Target, an HPt domain-containing protein from Aeromonadales: MDYRTVIELTGFFKDAFNQVLEEIELLLEEMPSGRQEVIAQLKHNLSLEDGTLQLGLEGANKQEKPLVVEMLTVALAGAKEMAKAEDDTAELKRLVKYEQTFTLFKNTNTWDTSIIEHADDGDE

Starting minibinder: MTRKELEKKALRRVRIARLFLPEYKREERRNKVIQSIMKEFPDETFDESTIKFLIKKVDEIFEELDEEEEEEENN

Co-folded model of the target and the binder:
Amino acid sequence: MDYRTVIELTGFFKDAFNQVLEEIELLLEEMPSGRQEVIAQLKHNLSLEDGTLQLGLEGANKQEKPLVVEMLTVALAGAKEMAKAEDDTAELKRLVKYEQTFTLFKNTNTWDTSIIEHADDGDE
Amino acid sequence: MTRKELEKKALRRVRIARLFLPEYKREERRNKVIQSIMKEFPDETFDESTIKFLIKKVDEIFEELDEEEEEEENN
């Protein structure tokens, strides 16, 4: 299956997204939900490559994008809290750029990381 | 864990619960939110006053978010 969009997460955003998945599993434990199939599909489409968490969205599942948008919203907020707790100013700047990428994705289904790609290099 | 940290956790967990348990009644979602928080932190002591605080906070957050949703529908 060709993915319609591939979301790419690094750093604290990646860590926070994994935490959101764990929190969802805690909530769904012993409590069946029609959304369990969507979560199972999302987990099947996850991969980790060189520290980048990639999530492929097929686009055929109409429930998939709205749930992913909400998961990313929660994860982004959590990532900002992590960066603030660590006093990681460079990561905070990078998360502001992730916020722009996420806004574009919400409106266009495009995950464009070109504005983020230089965040680690820009610390120099 | 401080009451402020518990409040932040509760807000986050309620937002997730509203998305992933939409077919359940608010009381059922509230109870699951509290159970999931307690399971997430098994080394923490949740005495009666802390549990009552958490129940109250979770109920308040559900009410606030439901009110925001109703206002959006009426606009």
């Amino acid at each position: 299956m060709d993915y319609r969009t591939v979301i790419e997460l690094t750093g604290f955003f990646k860590d926070a997204f994994n935490q959101v998945l764990e929190e969802i599993e805690l909530l769904l434990e012993e409590m069946p939900s029609g959304r369990q199939e969507v979560i199972a599909q999302l987990k099947h489409n996850l991969s980790l490559e060189d520290g980048t968490l990639q999530l492929g969205l097929e686009g055929a599942n109409k429930q998939e994008k709205p749930l992913v948008v909400e998961m990313l919203t929660v994860a982004l907020a959590g990532a900002k809290e992590m960066a603030k707790a660590e006093d990681d100013t460079a990561e905070l700047k990078r998360l502001v750029k992730y916020e722009q990428t996420f806004t574009l994705f919400k409106n266009t289904n495009t995950w464009d990381t070109s504005i983020i790609e230089h965040a680690d290099d820009g610390d120099e | 864990m401080t009451r402020k940290e518990l409040e932040k956790k509760a807000l986050r967990r309620v937002r997730i619960a509203r998305l992933f348990l939409p077919e359940y009644k608010r009381e059922e979602r509230r109870n699951k939110v509290i159970q999931s928080i307690m399971k997430e932190f098994p080394d923490e002591t949740f005495d009666e006053s802390t549990i009552k605080f958490l129940i109250k906070k979770v109920d308040e957050i559900f009410e606030e978010l439901d009110e925001e949703e109703e206002e959006e529908e009426n606009n």

Nothing here comes from a binding experiment: every structure and every effect is a prediction.

## Variant 1: R12E

R12, in the binder's first helix, forms a salt bridge with target E23, lies against V74 and hydrogen-bonds to its backbone. What does R12E do?

Result: Binding is predicted to weaken, and the complex cannot be modelled reliably. Glutamate probably repels target E23 and cannot donate the hydrogen bond. The starting design remains the parent sequence, the best so far and the base for each new variant.

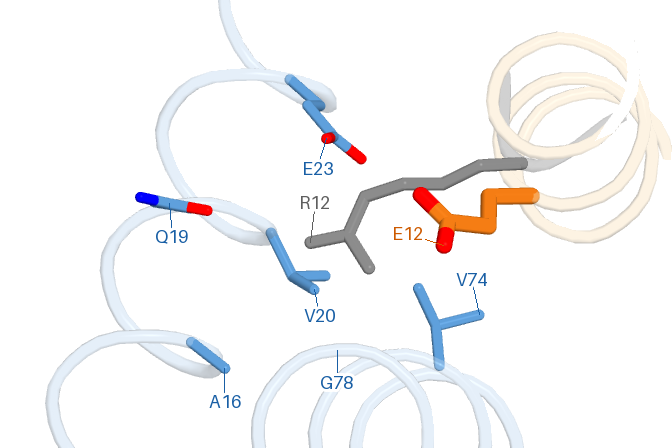
R12E near target E23 and V74, with the old side chain gray, the new one orange and target residues blue. The close-ups each come from a single predicted structure, whose polar contacts are dashed; some don't hold up in repeat predictions, and the text doesn't count them.

## Variant 2: R12E + A17G + Y24F + K32Q

Binder A17 touches target L27, Y24 meets M31 and P32, and K32 reaches L27, M31 and the E29 backbone. How does R12E + A17G + Y24F + K32Q fare?

Result: The combination is predicted to be damaging, with no dependable placement. R12E could account for that alone, so the other changes cannot be judged.

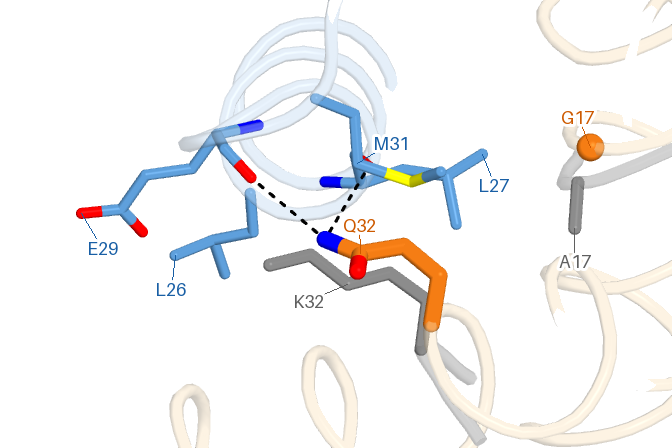
K32Q and A17G with target L26, L27, E29 and M31.

## Variant 3: F20Y

Binder F20 ends the first helix, nestled among target I24, L28, R35, I39, L67 and M71. What follows from F20Y?

Result: The change is predicted to weaken binding and leaves the binder's position uncertain. This largely hydrophobic pocket may offer the added hydroxyl neither room nor a partner.

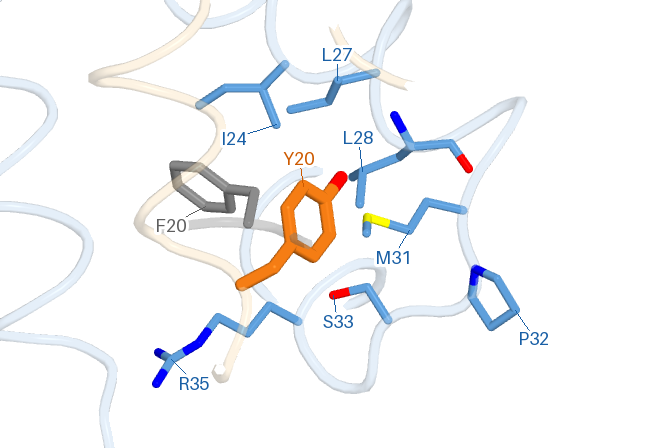
F20Y with target I24, L28, M31 and R35.

## Variant 4: K9F + R13E

In the first helix, binder K9 and R13 both form salt bridges with target E23, and R13 also rests on L27. What is the effect of K9F + R13E?

Result: Weaker binding is predicted, without a trustworthy structure. Removing positive charge while adding an acid beside target E23 is a likely cause, though the changes are not separated.

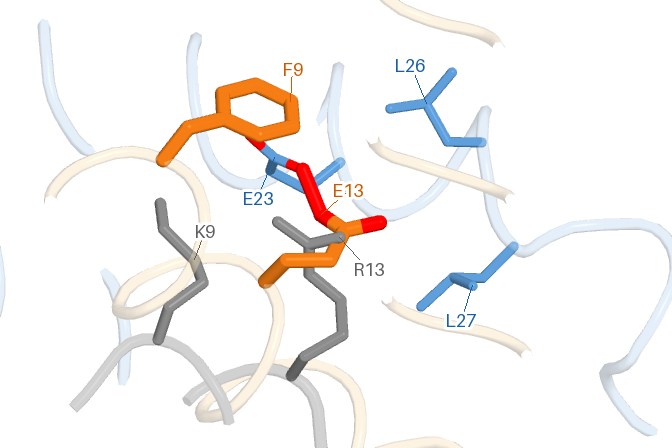
R13E and K9F with target E23, L26 and L27.

## Variant 5: R13H

Binder R13 spans target E23 and L27. How does R13H compare?

Result: It is predicted to be damaging, and no clear binding mode emerges. Histidine, mostly neutral yet polar, may give up the salt bridge without providing good hydrophobic cover for L27.

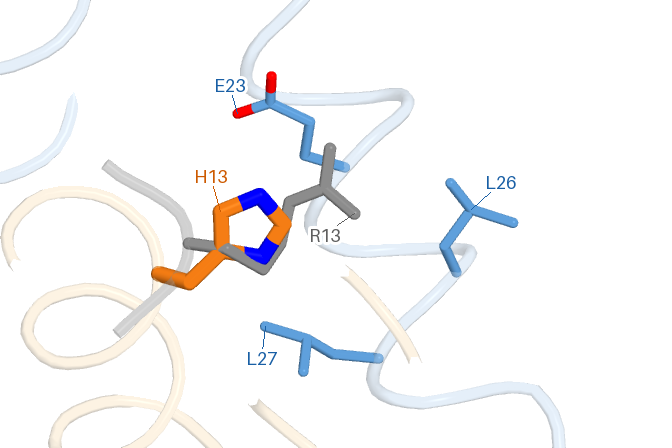
R13H with target E23, L26 and L27.

## Variant 6: V33F

V33, in the binder's second helix, only grazes target L27. What happens with V33F?

Result: Binding is predicted to weaken, with the docking left in doubt. So slight a contact does not explain this, although a bulky ring might disturb the binder's own packing.

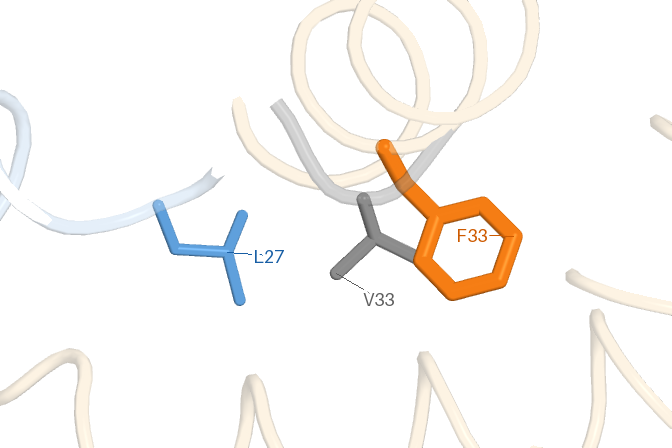
V33F beside target L27.

## Variant 7: R13F + V33I

The same two binder positions meet target E23 and L27 (R13) and the edge of L27 (V33). What does R13F + V33I do?

Result: The pair is predicted to strengthen binding and becomes the parent sequence. F13 lies against target E23 and L27 without a salt bridge, while I33 still only brushes L27. Binder R12 loses its packing against target E23, and P22 against R35. Hydrophobic cover from the ring may outweigh these losses, but neither change is tested alone.

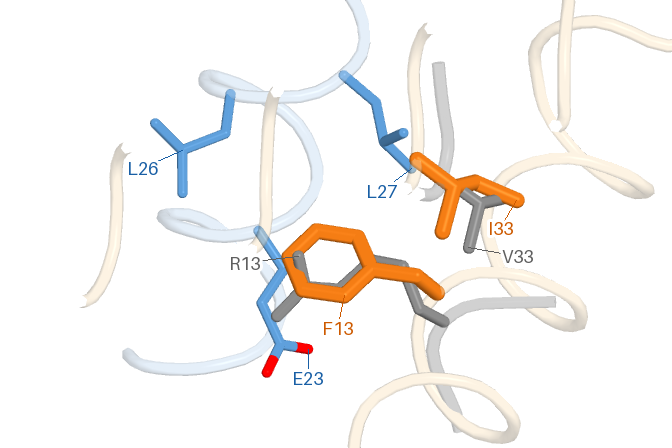
R13F and V33I with target E23, L26 and L27.

## Variant 8: L19V

Binder L19, late in the first helix, touches target E70 and hydrogen-bonds through its backbone to R35. How does L19V fare?

Result: It is predicted to be advantageous and joins the parent sequence. V19 keeps those contacts and adds target L67, suggesting that a compact branched side chain fits more snugly here.

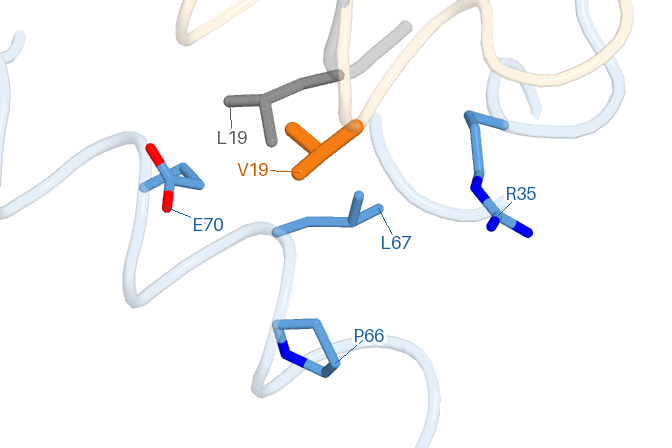
L19V with target R35, L67 and E70.

## Variant 9: R15E

Binder R15, in the first helix, forms a salt bridge with target E70 and leans on V74. What follows from R15E?

Result: The change is predicted to weaken binding. E15 hardly reaches either residue, binder R12 loses its hydrogen bond to target V74, and binder V19 leaves target L67. Repulsion from E70 probably loosens this side of the interface.

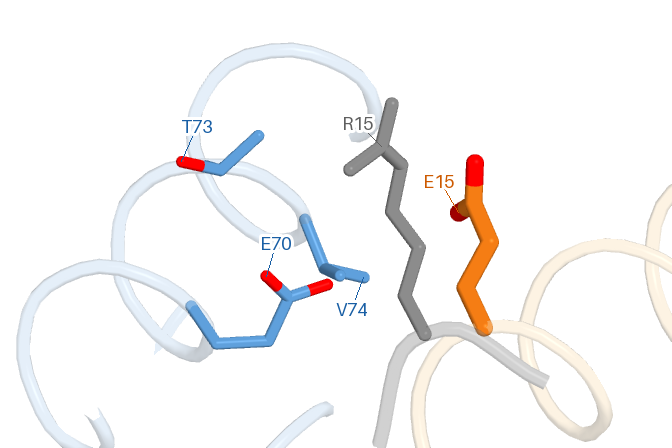
R15E with target E70, T73 and V74.

## Variant 10: R15L

Starting again from binder R15 and its contacts with target E70 and V74, what does R15L do?

Result: It is predicted to be tolerated, with no clear gain, so the parent sequence keeps R15. The salt bridge disappears, but L15 retains target V74, which binder I16 now also touches. Hydrophobic contact seems to compensate, implying that glutamate's charge mattered more than the missing bridge.

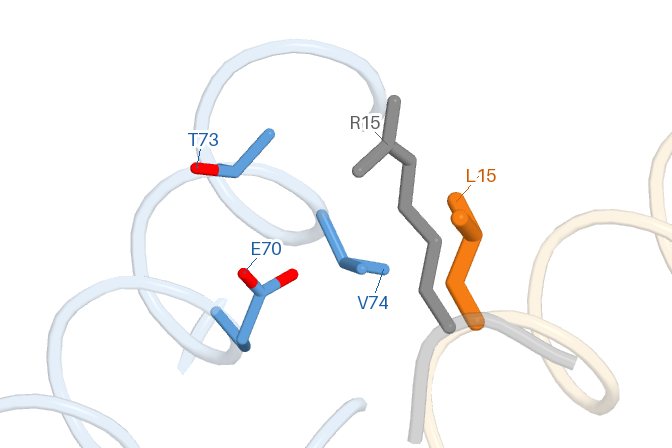
R15L with target E70, T73 and V74.

## Variant 11: R12H + F13Y + Y24K + E28T

Binder R12 engages target E23 and V74, F13 covers E23 and L27, Y24 meets M31 and P32, and E28 skims M31. What is the effect of R12H + F13Y + Y24K + E28T?

Result: Binding is predicted to weaken sharply, and no reliable complex is found. Losing R12's salt bridge and Y24's ring could both contribute, but no single change can be blamed.

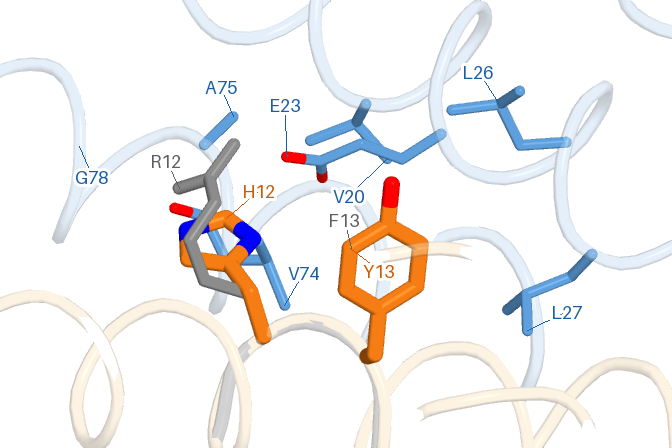
R12H and F13Y, with the variant laid onto the parent's pose, near target E23, L27 and V74.

## Variant 12: I16L + E23G + K32Q + E40K

Binder I16 touches target I24 and L27, and the binder's loop residue E23 hydrogen-bonds to the target G34 backbone. In the second helix, K32 meets target L27, E29 and M31, while E40 sits near the like-charged target E23. How does I16L + E23G + K32Q + E40K compare?

Result: Together they are predicted to strengthen binding, and all enter the parent sequence. L16 contacts target V20, I24 and V74, Q32 hydrogen-bonds to the backbone of L26, L27 and E29, and K40 forms a salt bridge with target E23. Binder G23 makes no lasting contact, K9 loses its salt bridge, and L21 leaves target L28. Turning repulsion into attraction, adding hydrogen bonds and reseating the hydrophobic side chain are all plausible contributors.

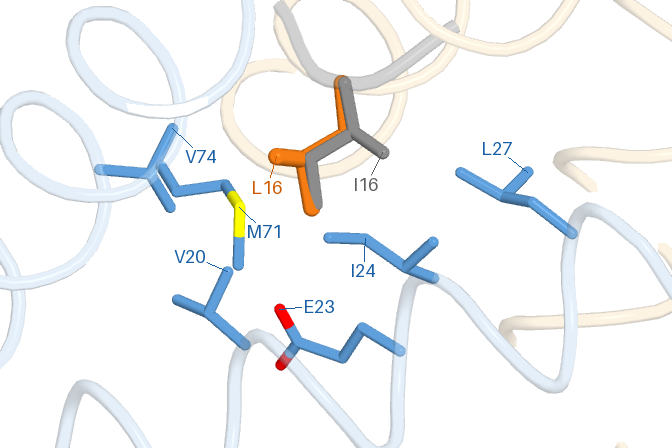
I16L with target V20, I24, L27 and V74.

## Variant 13: F20Y + L21Y + E28K + K40R

Binder F20 fills the hydrophobic pocket, L21 touches target M31, E28 grazes it, and K40 pairs with target E23. What happens with F20Y + L21Y + E28K + K40R?

Result: The set is predicted to be severely damaging, with no credible placement. F20Y is a likely contributor, given its earlier effect alone, but the others may add to the loss.

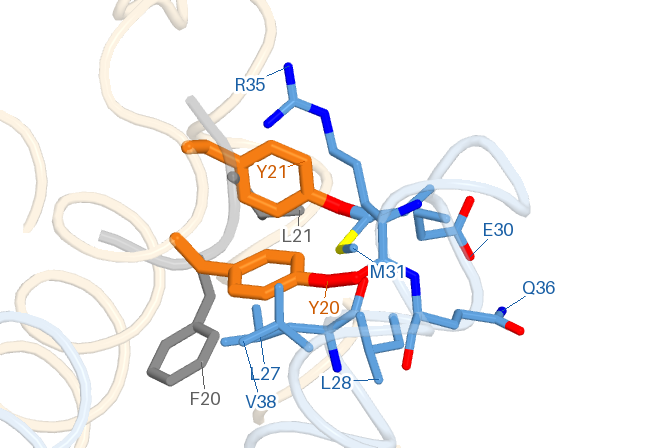
F20Y and L21Y with target L27, L28, M31 and R35.

## Variant 14: S49E

S49, in the binder's third helix, has no persistent contact with the target. What does S49E do?

Result: Predicted binding is essentially unchanged, and the parent sequence stays. E49 makes no lasting contact either, which probably explains why its charge matters little.

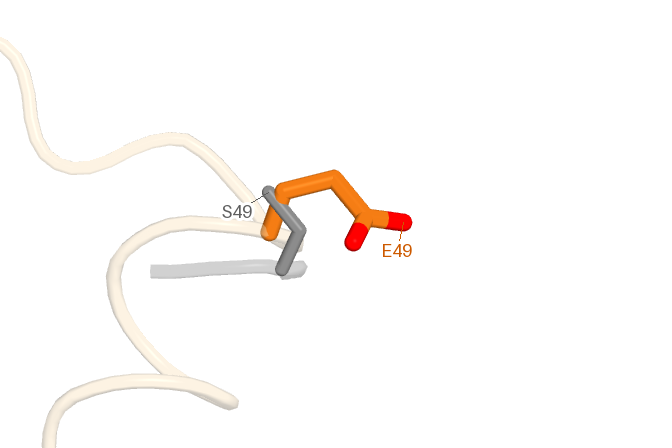
S49E, with no target residue close enough to be drawn.

## Variant 15: R15Y + Y24H

Binder R15 contacts target E70 and V74, while Y24, in the loop, lies against M31 and P32 and hydrogen-bonds to the P32 backbone. How does R15Y + Y24H fare?

Result: Much weaker binding is predicted, and the binder shifts. Y15 has no stable contact, H24 moves to target E30, binder F13 leaves target L27, and binder L16 leaves target V20 and I24. Altering both flanks may unseat the hydrophobic center, though each change's share is unknown.

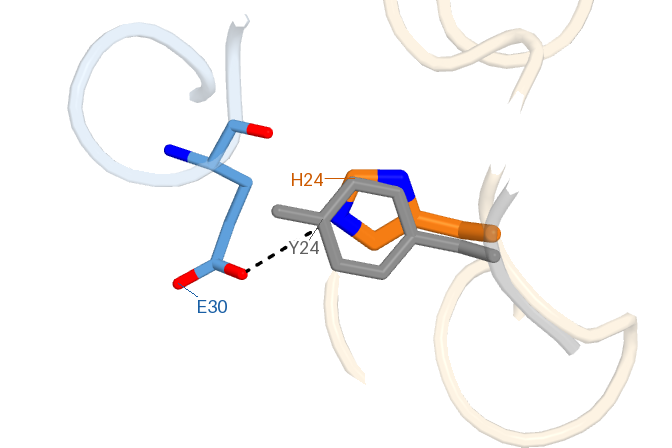
Y24H near target E30, with the old binder laid onto the new pose.

## Variant 16: L16V + A17S + F20E + Y24R

Binder L16, A17, F20 and Y24 cover target surface including V20, I24, L27 and M31. What follows from L16V + A17S + F20E + Y24R?

Result: The combination is predicted to weaken binding greatly, and its structure is uncertain. Placing a charge in F20's pocket is probably costly, but the other changes also reduce hydrophobic cover.

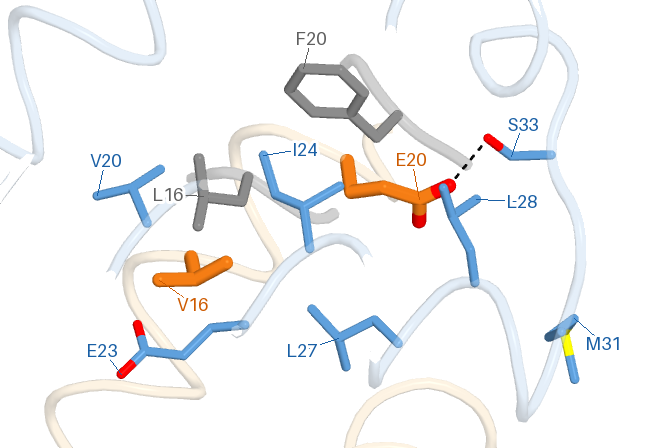
F20E and L16V with target V20, I24, L27 and L28.

## The design and its target

The best design is variant 12, carrying R13F + I16L + L19V + E23G + K32Q + V33I + E40K. It has a confidently modelled interface and is predicted to bind far more strongly than the start.

Final sequence: MTRKELEKKALRFVRLARVFLPGYKREERRNQIIQSIMKKFPDETFDESTIKFLIKKVDEIFEELDEEEEEEENN

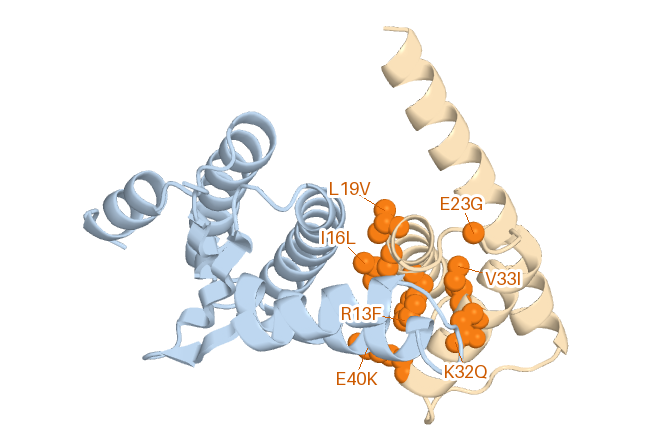
The final complex, with the target pale blue, the binder pale orange and side chains that differ from the start as orange spheres.

The predictions favor a hydrophobic center: binder F20 in the pocket formed by target I24, I39, L67 and M71, with compact V19 beside L67. The best design also places L16 against target V20, I24 and V74, F13 over L27, and Y24 against M31 and P32, though these positions are supported mainly by combined changes.

Around that center, the predictions favor positive side chains near target E23, supplied by binder R12 and K40, with Q32 offering hydrogen bonds to the target backbone at L26, L27 and E29. Binder position 15 accepts arginine or leucine. The changes to avoid are acids at binder positions 12 and 15, tyrosine at 20, histidine at 13 and phenylalanine at 33.